Designing a minibinder against a Chloroflexota BON domain-containing protein

How does a small helical protein grip a surface that mixes greasy and charged chemistry? This site, on a BON domain-containing protein from a Chloroflexota bacterium, combines helical tyrosines and alanines with acidic side chains and a loop bearing proline and arginine. A binder must cover nonpolar surface without leaving polar groups buried and unpaired.

Target sequence: MEEQTVVDTASTDLDLQNAIDETLWSLDSVRVTKPLLEVKVSGGQARVSGVVATGVIQEQIEGALFDLPGVAVDLMNDDALEYSAAYALATDSRTRQIKPGYRLAAHNGLIQLISRFSPEERAAAEEVIRAVKGVRGVRVNG

Starting binder, 67 residues: PSLEERIEKAVLEVARDLRKNRGGDISISELVIELASSFPPFRDSPEFRELIRRLANNREYLAALLQ

This is the structural model for those sequences.
Amino acid sequence: MEEQTVVDTASTDLDLQNAIDETLWSLDSVRVTKPLLEVKVSGGQARVSGVVATGVIQEQIEGALFDLPGVAVDLMNDDALEYSAAYALATDSRTRQIKPGYRLAAHNGLIQLISRFSPEERAAAEEVIRAVKGVRGVRVNG
Amino acid sequence: PSLEERIEKAVLEVARDLRKNRGGDISISELVIELASSFPPFRDSPEFRELIRRLANNREYLAALLQ
């Protein structure tokens, strides 16, 4: 019966969802920093994704979920995003000529450009940063 | 010395200069940008990419190296 298979999967998914939630709630770093994590559970499998503040928090979550069968963890952290965006700007042909002295900040996957760029430099920097894996957006203050 | 050792020494030199000039915290982005600008051979090396990835995941390691 097709219904029996669906019911078994739904029950398994609920158990997996509860196990993930309980595991995440057990972590002080998760309770304190309250990262915006996405948990998708289907067919007895789960994916936990999102951006956390630091690599330490990322490792804590990955370690805590490691023992749960059927859970894939796809996390990024803001420090790594700041590095990756800065590296991209420093190496990409569109932006590597921009004079040093600028900096970036990453919060929840959003990159903030902290410096004065010409309109052309700003457009190139935004394009380069948006292409960095895991970046959710770019904001220029100015 | 190996390329990795040269990169580590350059990272520490730049990080010390940034901490001295900024009075405290070391910005990952400023460090990356200064290293790539000051040492173009590092910019293109996988050793540089790997080292900075490790520093981005372990700021305590960088702090310990700077002492």
């Amino acid at each position: 019966m097709e219904e029996q298979t669906v019911v078994d999967t739904a029950s398994t998914d609920l158990d997996l969802q509860n196990a993930i939630d309980e595991t995440l709630w057990s972590l002080d770093s998760v309770r304190v920093t309250k990262p915006l994590l996405e948990v998708k559970v289907s067919g007895g499998q789960a994916r936990v994704s999102g951006v956390v503040a630091t690599g330490v928090i990322q490792e804590q979550i990955e370690g805590a979920l490691f023992d749960l069968p059927g859970v894939a963890v796809d996390l990024m952290n803001d420090d790594a995003l700041e590095y990756s965006a800065a590296y991209a700007l420093a190496t990409d042909s569109r932006t590597r000529q921009i004079k040093p002295g600028y900096r970036l900040a990453a919060h929840n996957g959003l990159i903030q450009l902290i410096s004065r760029f010409s309109p052309e430099e700003r457009a190139a920097a935004e394009e380069v940063i948006r292409a960095v894996k895991g970046v959710r957006g770019v904001r220029v203050n100015g | 010395p190996s390329l990795e050792e040269r990169i580590e020494k350059a990272v520490l030199e730049v990080a010390r200069d940034l901490r001295k000039n900024r009075g405290g915290d070391i910005s990952i982005s400023e460090l990356v940008i200064e290293l790539a600008s000051s040492f173009p051979p590092f910019r293109d090396s996988p050793e540089f990419r790997e080292l900075i990835r490790r520093l981005a995941n372990n700021r305590e390691y960088l702090a310990a190296l700077l002492q």

All structures and binding outcomes here come from computation, not from measurement. Every mutation is in the binder, and each design is built on and compared with the reference, the best design so far. The starting binder, which the model cannot place confidently on the target, is the first reference.

Design 1 carries p.Arg53Met in helix 4, where the arginine has no reliably modelled contacts. What does the exchange do?

Result: The design is predicted to bind more tightly and becomes the reference. Met53 rests against target Tyr83. A flexible, uncharged side chain probably covers this ring at less cost than a charged one that must shed water.

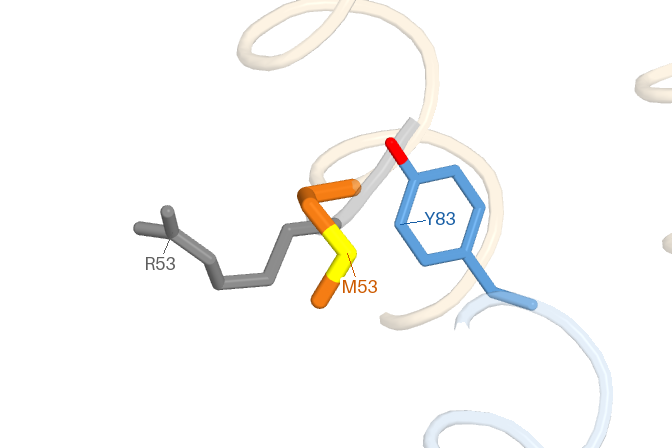
Binder p.Arg53Met beside target Tyr83, with the old side chain gray, the new one orange and target residues blue. Throughout, dashed lines are the polar contacts of just the one model drawn; a bond that most other predictions lack is treated as absent in the text.

Design 2 carries p.Ile28Asn/p.Ile33Met in helix 2. Ile28 lies against target Asp79, Glu82 and Tyr83, with a backbone hydrogen bond to Glu82, while Ile33 meets target Ala86, Pro100 and Tyr102. How does the pair fare?

Result: It is predicted to bind far more weakly, with no dependable placement. Polar asparagine may be a poor substitute for isoleucine's hydrocarbon, though this design cannot separate the two mutations.

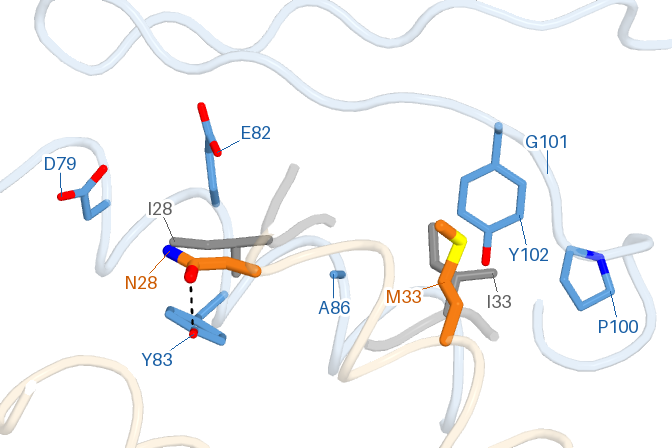
Binder p.Ile28Asn/p.Ile33Met with target Asp79, Glu82, Tyr83, Ala86, Pro100 and Tyr102.

Design 3 carries p.Ala36Glu/p.Arg43Thr. Ala36 in helix 2 grazes target Ala90, and Arg43 in helix 3 leans on target Thr91. What follows?

Result: Much weaker binding is predicted, and the binder's position becomes uncertain. Glutamate may crowd a charge against Ala90, or threonine may be too short to replace arginine.

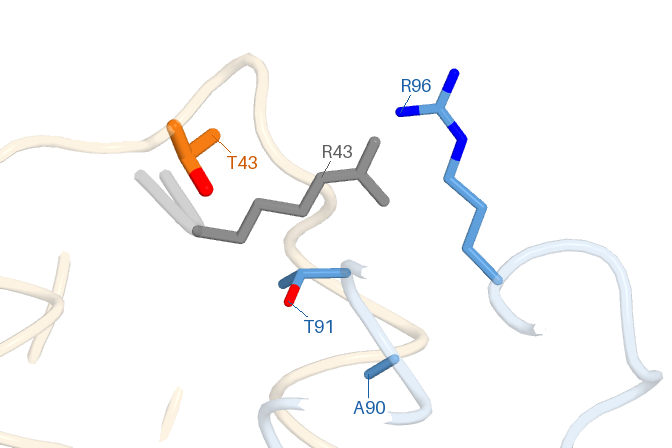
Binder p.Arg43Thr, laid onto the reference pose, with target Ala90, Thr91 and Arg96.

Design 4 carries p.Arg49His/p.Ala56Leu in helix 4. Arg49 only brushes target Tyr83, and Ala56 only brushes target Asp79. Which way does binding move?

Result: The prediction is tighter binding, so this becomes the reference. His49 touches and hydrogen-bonds to target Tyr83 and Tyr87, while Leu56 adds cover on Tyr83. Either or both could explain the gain, since tyrosine offers a hydroxyl to pair with and a ring to bury.

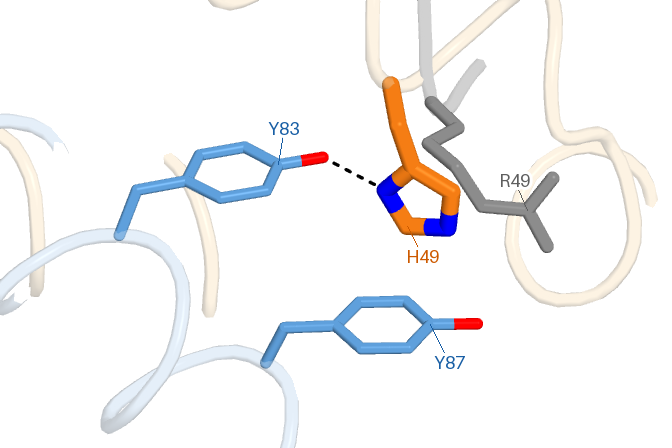
Binder p.Arg49His with target Tyr83 and Tyr87.

Design 5 carries p.Arg43Gln. Arg43 now makes a backbone hydrogen bond to target Tyr87 besides contacting Thr91. What happens with glutamine?

Result: This design is predicted to bind more weakly. Gln43 merely skims target Tyr87, Ala90 and Thr91, and binder Ser37 loses target Pro100. Arginine's reach probably helps seat this edge of the interface.

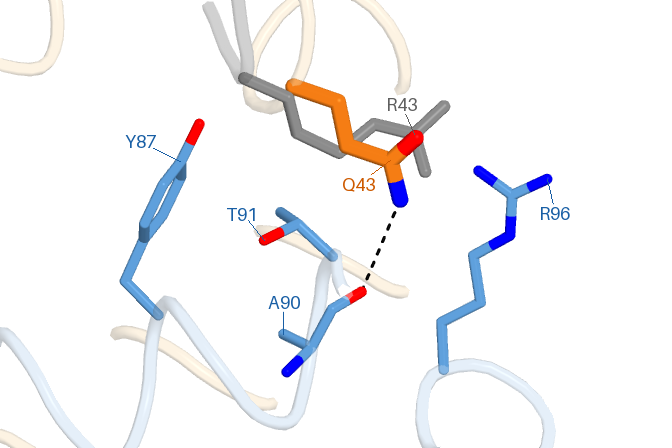
Binder p.Arg43Gln with target Tyr87, Ala90, Thr91 and Arg96.

Design 6 carries p.Ile33Met alone, at the residue touching target Ala86, Pro100 and Tyr102. What is the effect?

Result: Predicted binding is essentially unchanged, and the reference stays. Met33 keeps Pro100 and Tyr102 but not Ala86. Binder Arg59 gains target Val56, while binder Ser29, Glu30 and Ser37 lose contact with target Leu104, Arg103 and Pro100, respectively. The position seems to accept either hydrophobic shape, which points to Asn28 as the trouble in design 2, although the reference differs.

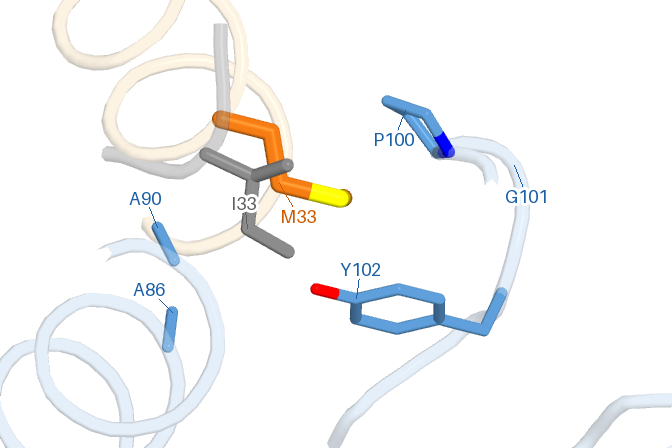
Binder p.Ile33Met with target Ala86, Pro100 and Tyr102.

Design 7 carries p.Glu30Ser/p.Arg43Gln. Glu30 in helix 2 lies along target Arg103, and Arg43 engages target Tyr87 and Thr91. How do they behave together?

Result: The pair is predicted to bind far more weakly and finds no convincing pose. Gln43 alone costs less, so Ser30 probably adds to the loss, perhaps by removing a long acidic neighbor from Arg103.

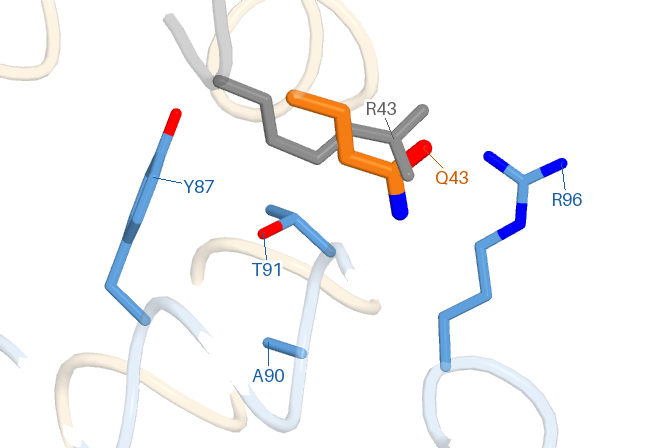
Binder p.Arg43Gln with target Tyr87, Ala90, Thr91 and Arg96.

Design 8 carries p.Phe48Ile/p.His49Val in helix 4. Phe48 has no lasting target contact, whereas His49 hydrogen-bonds to target Tyr83 and Tyr87. What is expected?

Result: Binding is predicted to weaken. Ile48 stays off the target, and Val49 touches Tyr87 but bonds to Tyr83 only through its backbone. Binder Phe42 gains a backbone bond to Tyr87 as Arg43 loses one, and binder Ser37 and Ile52 lose target Pro100 and Tyr83, respectively. Valine's lack of a polar group is a plausible cause, though Ile48 may contribute.

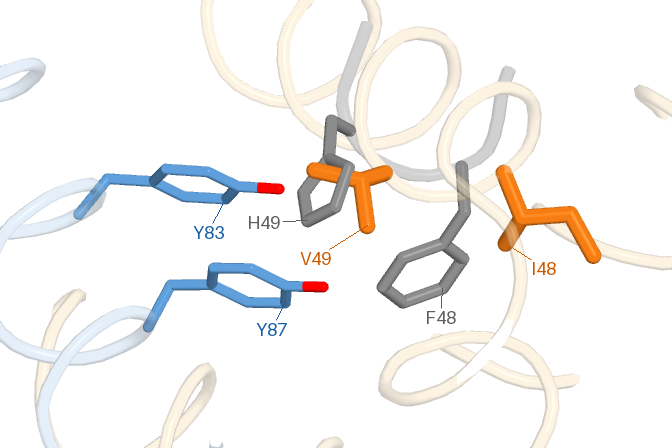
Binder p.Phe48Ile/p.His49Val with target Tyr83 and Tyr87.

Design 9 carries p.Ser29Asp in helix 2. Ser29 nestles among target Glu82, Arg103 and Leu104, hydrogen-bonding to Glu82 and the Leu104 backbone. How does aspartate compare?

Result: It is predicted to bind much more weakly, leaving no trustworthy pose. Aspartate cannot donate a hydrogen bond as the serine hydroxyl does, and it probably repels Glu82.

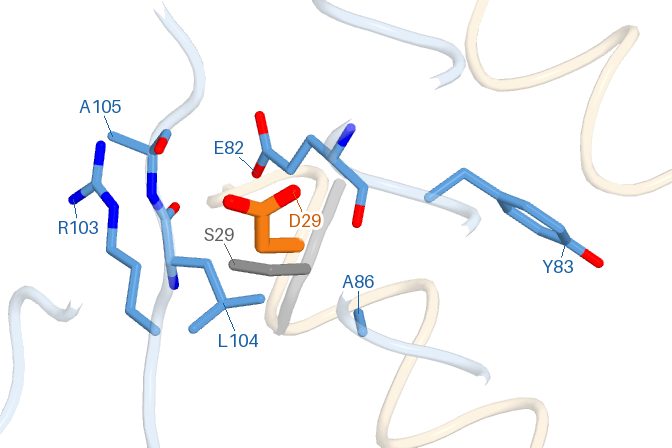
Binder p.Ser29Asp, laid onto the reference pose, with target Glu82, Arg103 and Leu104.

Design 10 carries p.His49Phe/p.Leu56Ile. His49 bonds to target Tyr83 and Tyr87, and Leu56 covers Tyr83. What comes of these exchanges?

Result: The model predicts far weaker binding. Phe49 touches Tyr83 but loses Tyr87 and the hydrogen bonds, while Ile56 meets target Asp79 and Tyr83. A ring alone seems not to replace histidine, although isoleucine's branching may also matter.

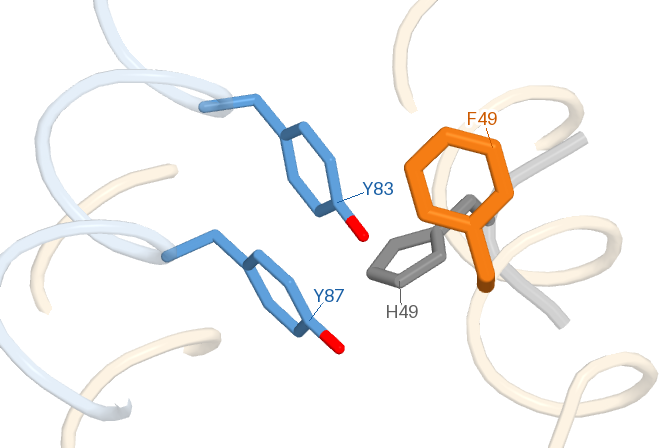
Binder p.His49Phe with target Tyr83 and Tyr87.

Design 11 carries p.Leu56Glu, at a residue resting on target Tyr83. What does an acid do here?

Result: The design is predicted to bind far more weakly and cannot be placed with confidence. Glutamate likely gives up nonpolar cover on the ring while bringing negative charge near target Asp79.

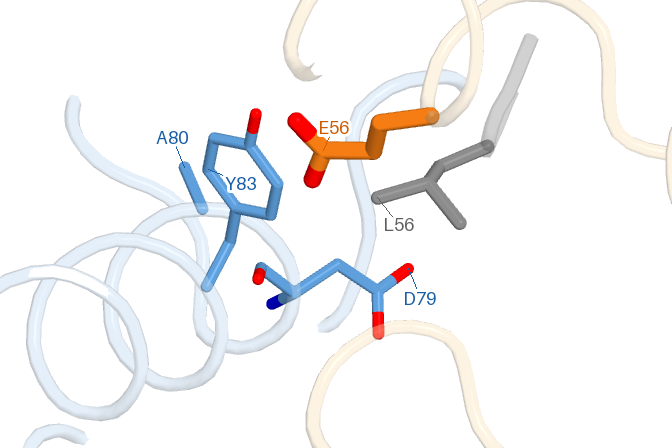
Binder p.Leu56Glu with target Asp79, Ala80 and Tyr83.

Design 12 carries p.Phe48Leu/p.His49Asn. Again, Phe48 makes no regular target contact and His49 bonds to target Tyr83 and Tyr87. How does this pair fare?

Result: It is predicted to bind more tightly and becomes the reference. Asn49 touches both tyrosines and bonds to Tyr83 through side chain and backbone. Binder Phe42 and Met53 gain backbone bonds to Tyr87 and Tyr83, respectively. A compact amide may let the helices settle closer, though Leu48, still off the target, could help from within the binder.

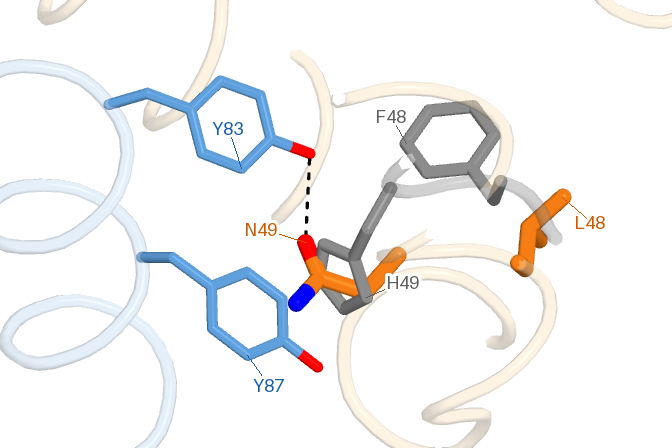
Binder p.Phe48Leu/p.His49Asn with target Tyr83 and Tyr87.

Design 13 carries p.Asn49Met/p.Arg59Tyr. Asn49 touches target Tyr87 and bonds to Tyr83, while Arg59 in helix 5 contacts target Val56. What follows?

Result: Predicted binding is much weaker, with no reliable pose. Methionine cannot reproduce the amide's hydrogen bonding, and tyrosine may fit poorly beside Val56, but their effects are not separated.

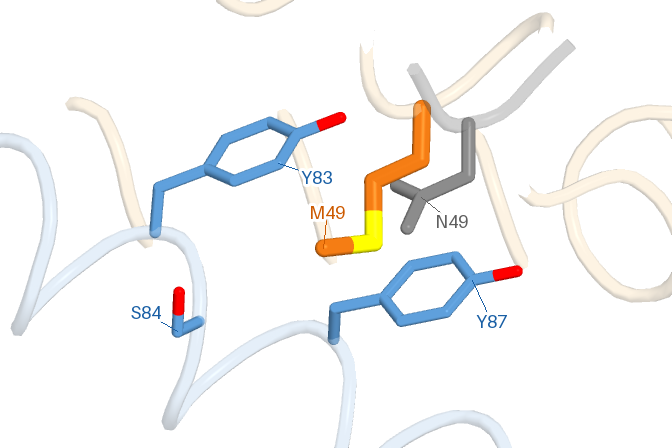
Binder p.Asn49Met with target Tyr83, Ser84 and Tyr87.

Design 14 carries p.Arg59Gly, removing the side chain that lies against target Val56. What is the effect?

Result: Tighter binding is predicted, and this becomes the reference. Gly59 hardly reaches Val56, and binder Met53 loses its backbone bond to target Tyr83, so the contacts do not explain the gain. Relief of crowding is one possibility.

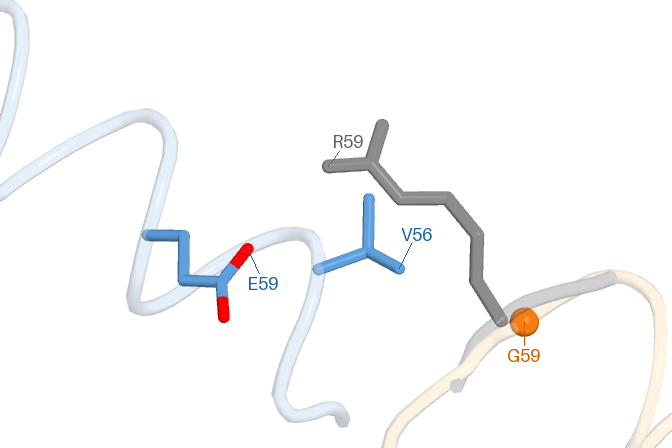
Binder p.Arg59Gly with target Val56 and Glu59.

Design 15 carries p.Glu30Asp/p.Ser45Val. Glu30 lies along target Arg103, and loop residue Ser45 has no persistent target contact. Which way does binding move?

Result: The design is predicted to bind more weakly. Asp30 forms a salt bridge with Arg103, but binder Ser27 loses that arginine, and Val45 remains off the target. The shorter acid may draw Arg103 aside, or valine may disturb the loop.

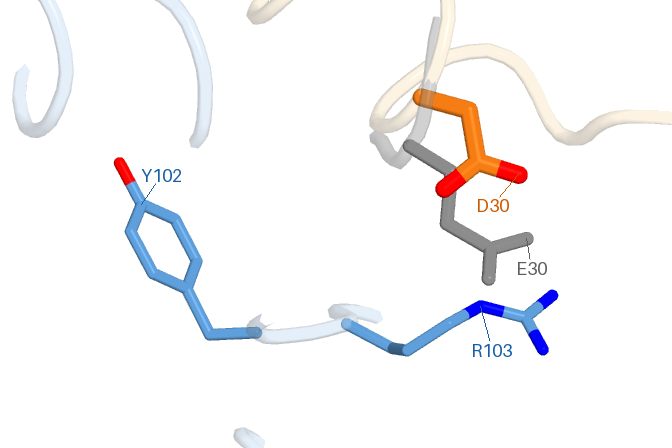
Binder p.Glu30Asp with target Tyr102 and Arg103.

Design 16 carries p.Ile52Leu in helix 4, where isoleucine sits against target Tyr83. How does its isomer compare?

Result: Leucine is predicted to bind more weakly. It still touches Tyr83, but binder Phe42 loses its backbone bond to target Tyr87. The different branching may nudge helix 3 out of position.

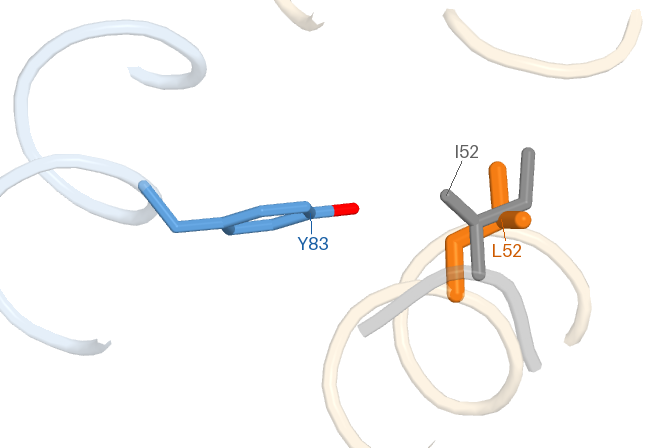
Binder p.Ile52Leu with target Tyr83.

Design 17 carries p.Ile7Val/p.Ile52Leu. Ile7 in helix 1 makes no consistent target contact, and Ile52 meets target Tyr83. What does the combination do?

Result: Weaker binding is again predicted. Val7 stays off the target, Leu52 keeps Tyr83, and the bond from binder Phe42 to target Tyr87 disappears. This mirrors design 16, suggesting that Leu52 is responsible.

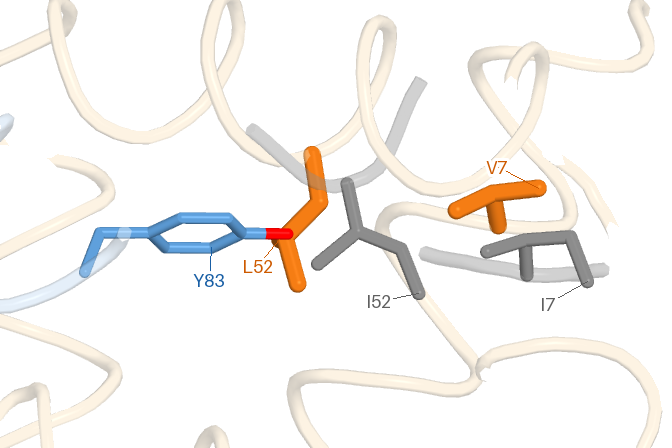
Binder p.Ile7Val/p.Ile52Leu with target Tyr83.

The best overall is design 14, which carries p.Phe48Leu/p.Arg49Asn/p.Arg53Met/p.Ala56Leu/p.Arg59Gly relative to the start. It has a confidently modelled interface and is predicted to bind far more tightly than the starting binder.

Final binder: PSLEERIEKAVLEVARDLRKNRGGDISISELVIELASSFPPFRDSPELNELIMRLLNNGEYLAALLQ

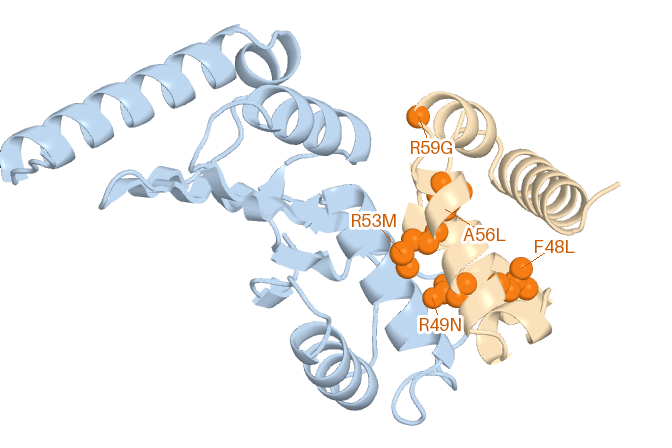
The final complex, with the target pale blue, the binder pale orange and side chains that differ from the start as orange spheres.

The predictions favor a binder that surrounds target Tyr83 with nonpolar side chains: Ile28, Val32, Phe42, Ile52, Met53 and Leu56, with isoleucine preferred over leucine at 52. Binder Val32 and Phe42 also cover target Tyr87. Beside both tyrosines, binder position 49 does best with a compact hydrogen-bonding residue such as asparagine, while designs with valine, phenylalanine or methionine there all lose ground, though each has a second mutation.

Around this center, the predictions favor binder Ser29 bonding to target Glu82 and Leu104, Glu30 along target Arg103, isoleucine or methionine at 33 against target Pro100 and Tyr102, Arg43 reaching target Thr91, and glycine over arginine at 59. They disfavor acids at binder positions 29 and 56, near the target's own acids, shortening Arg43, and probably a polar residue at 28.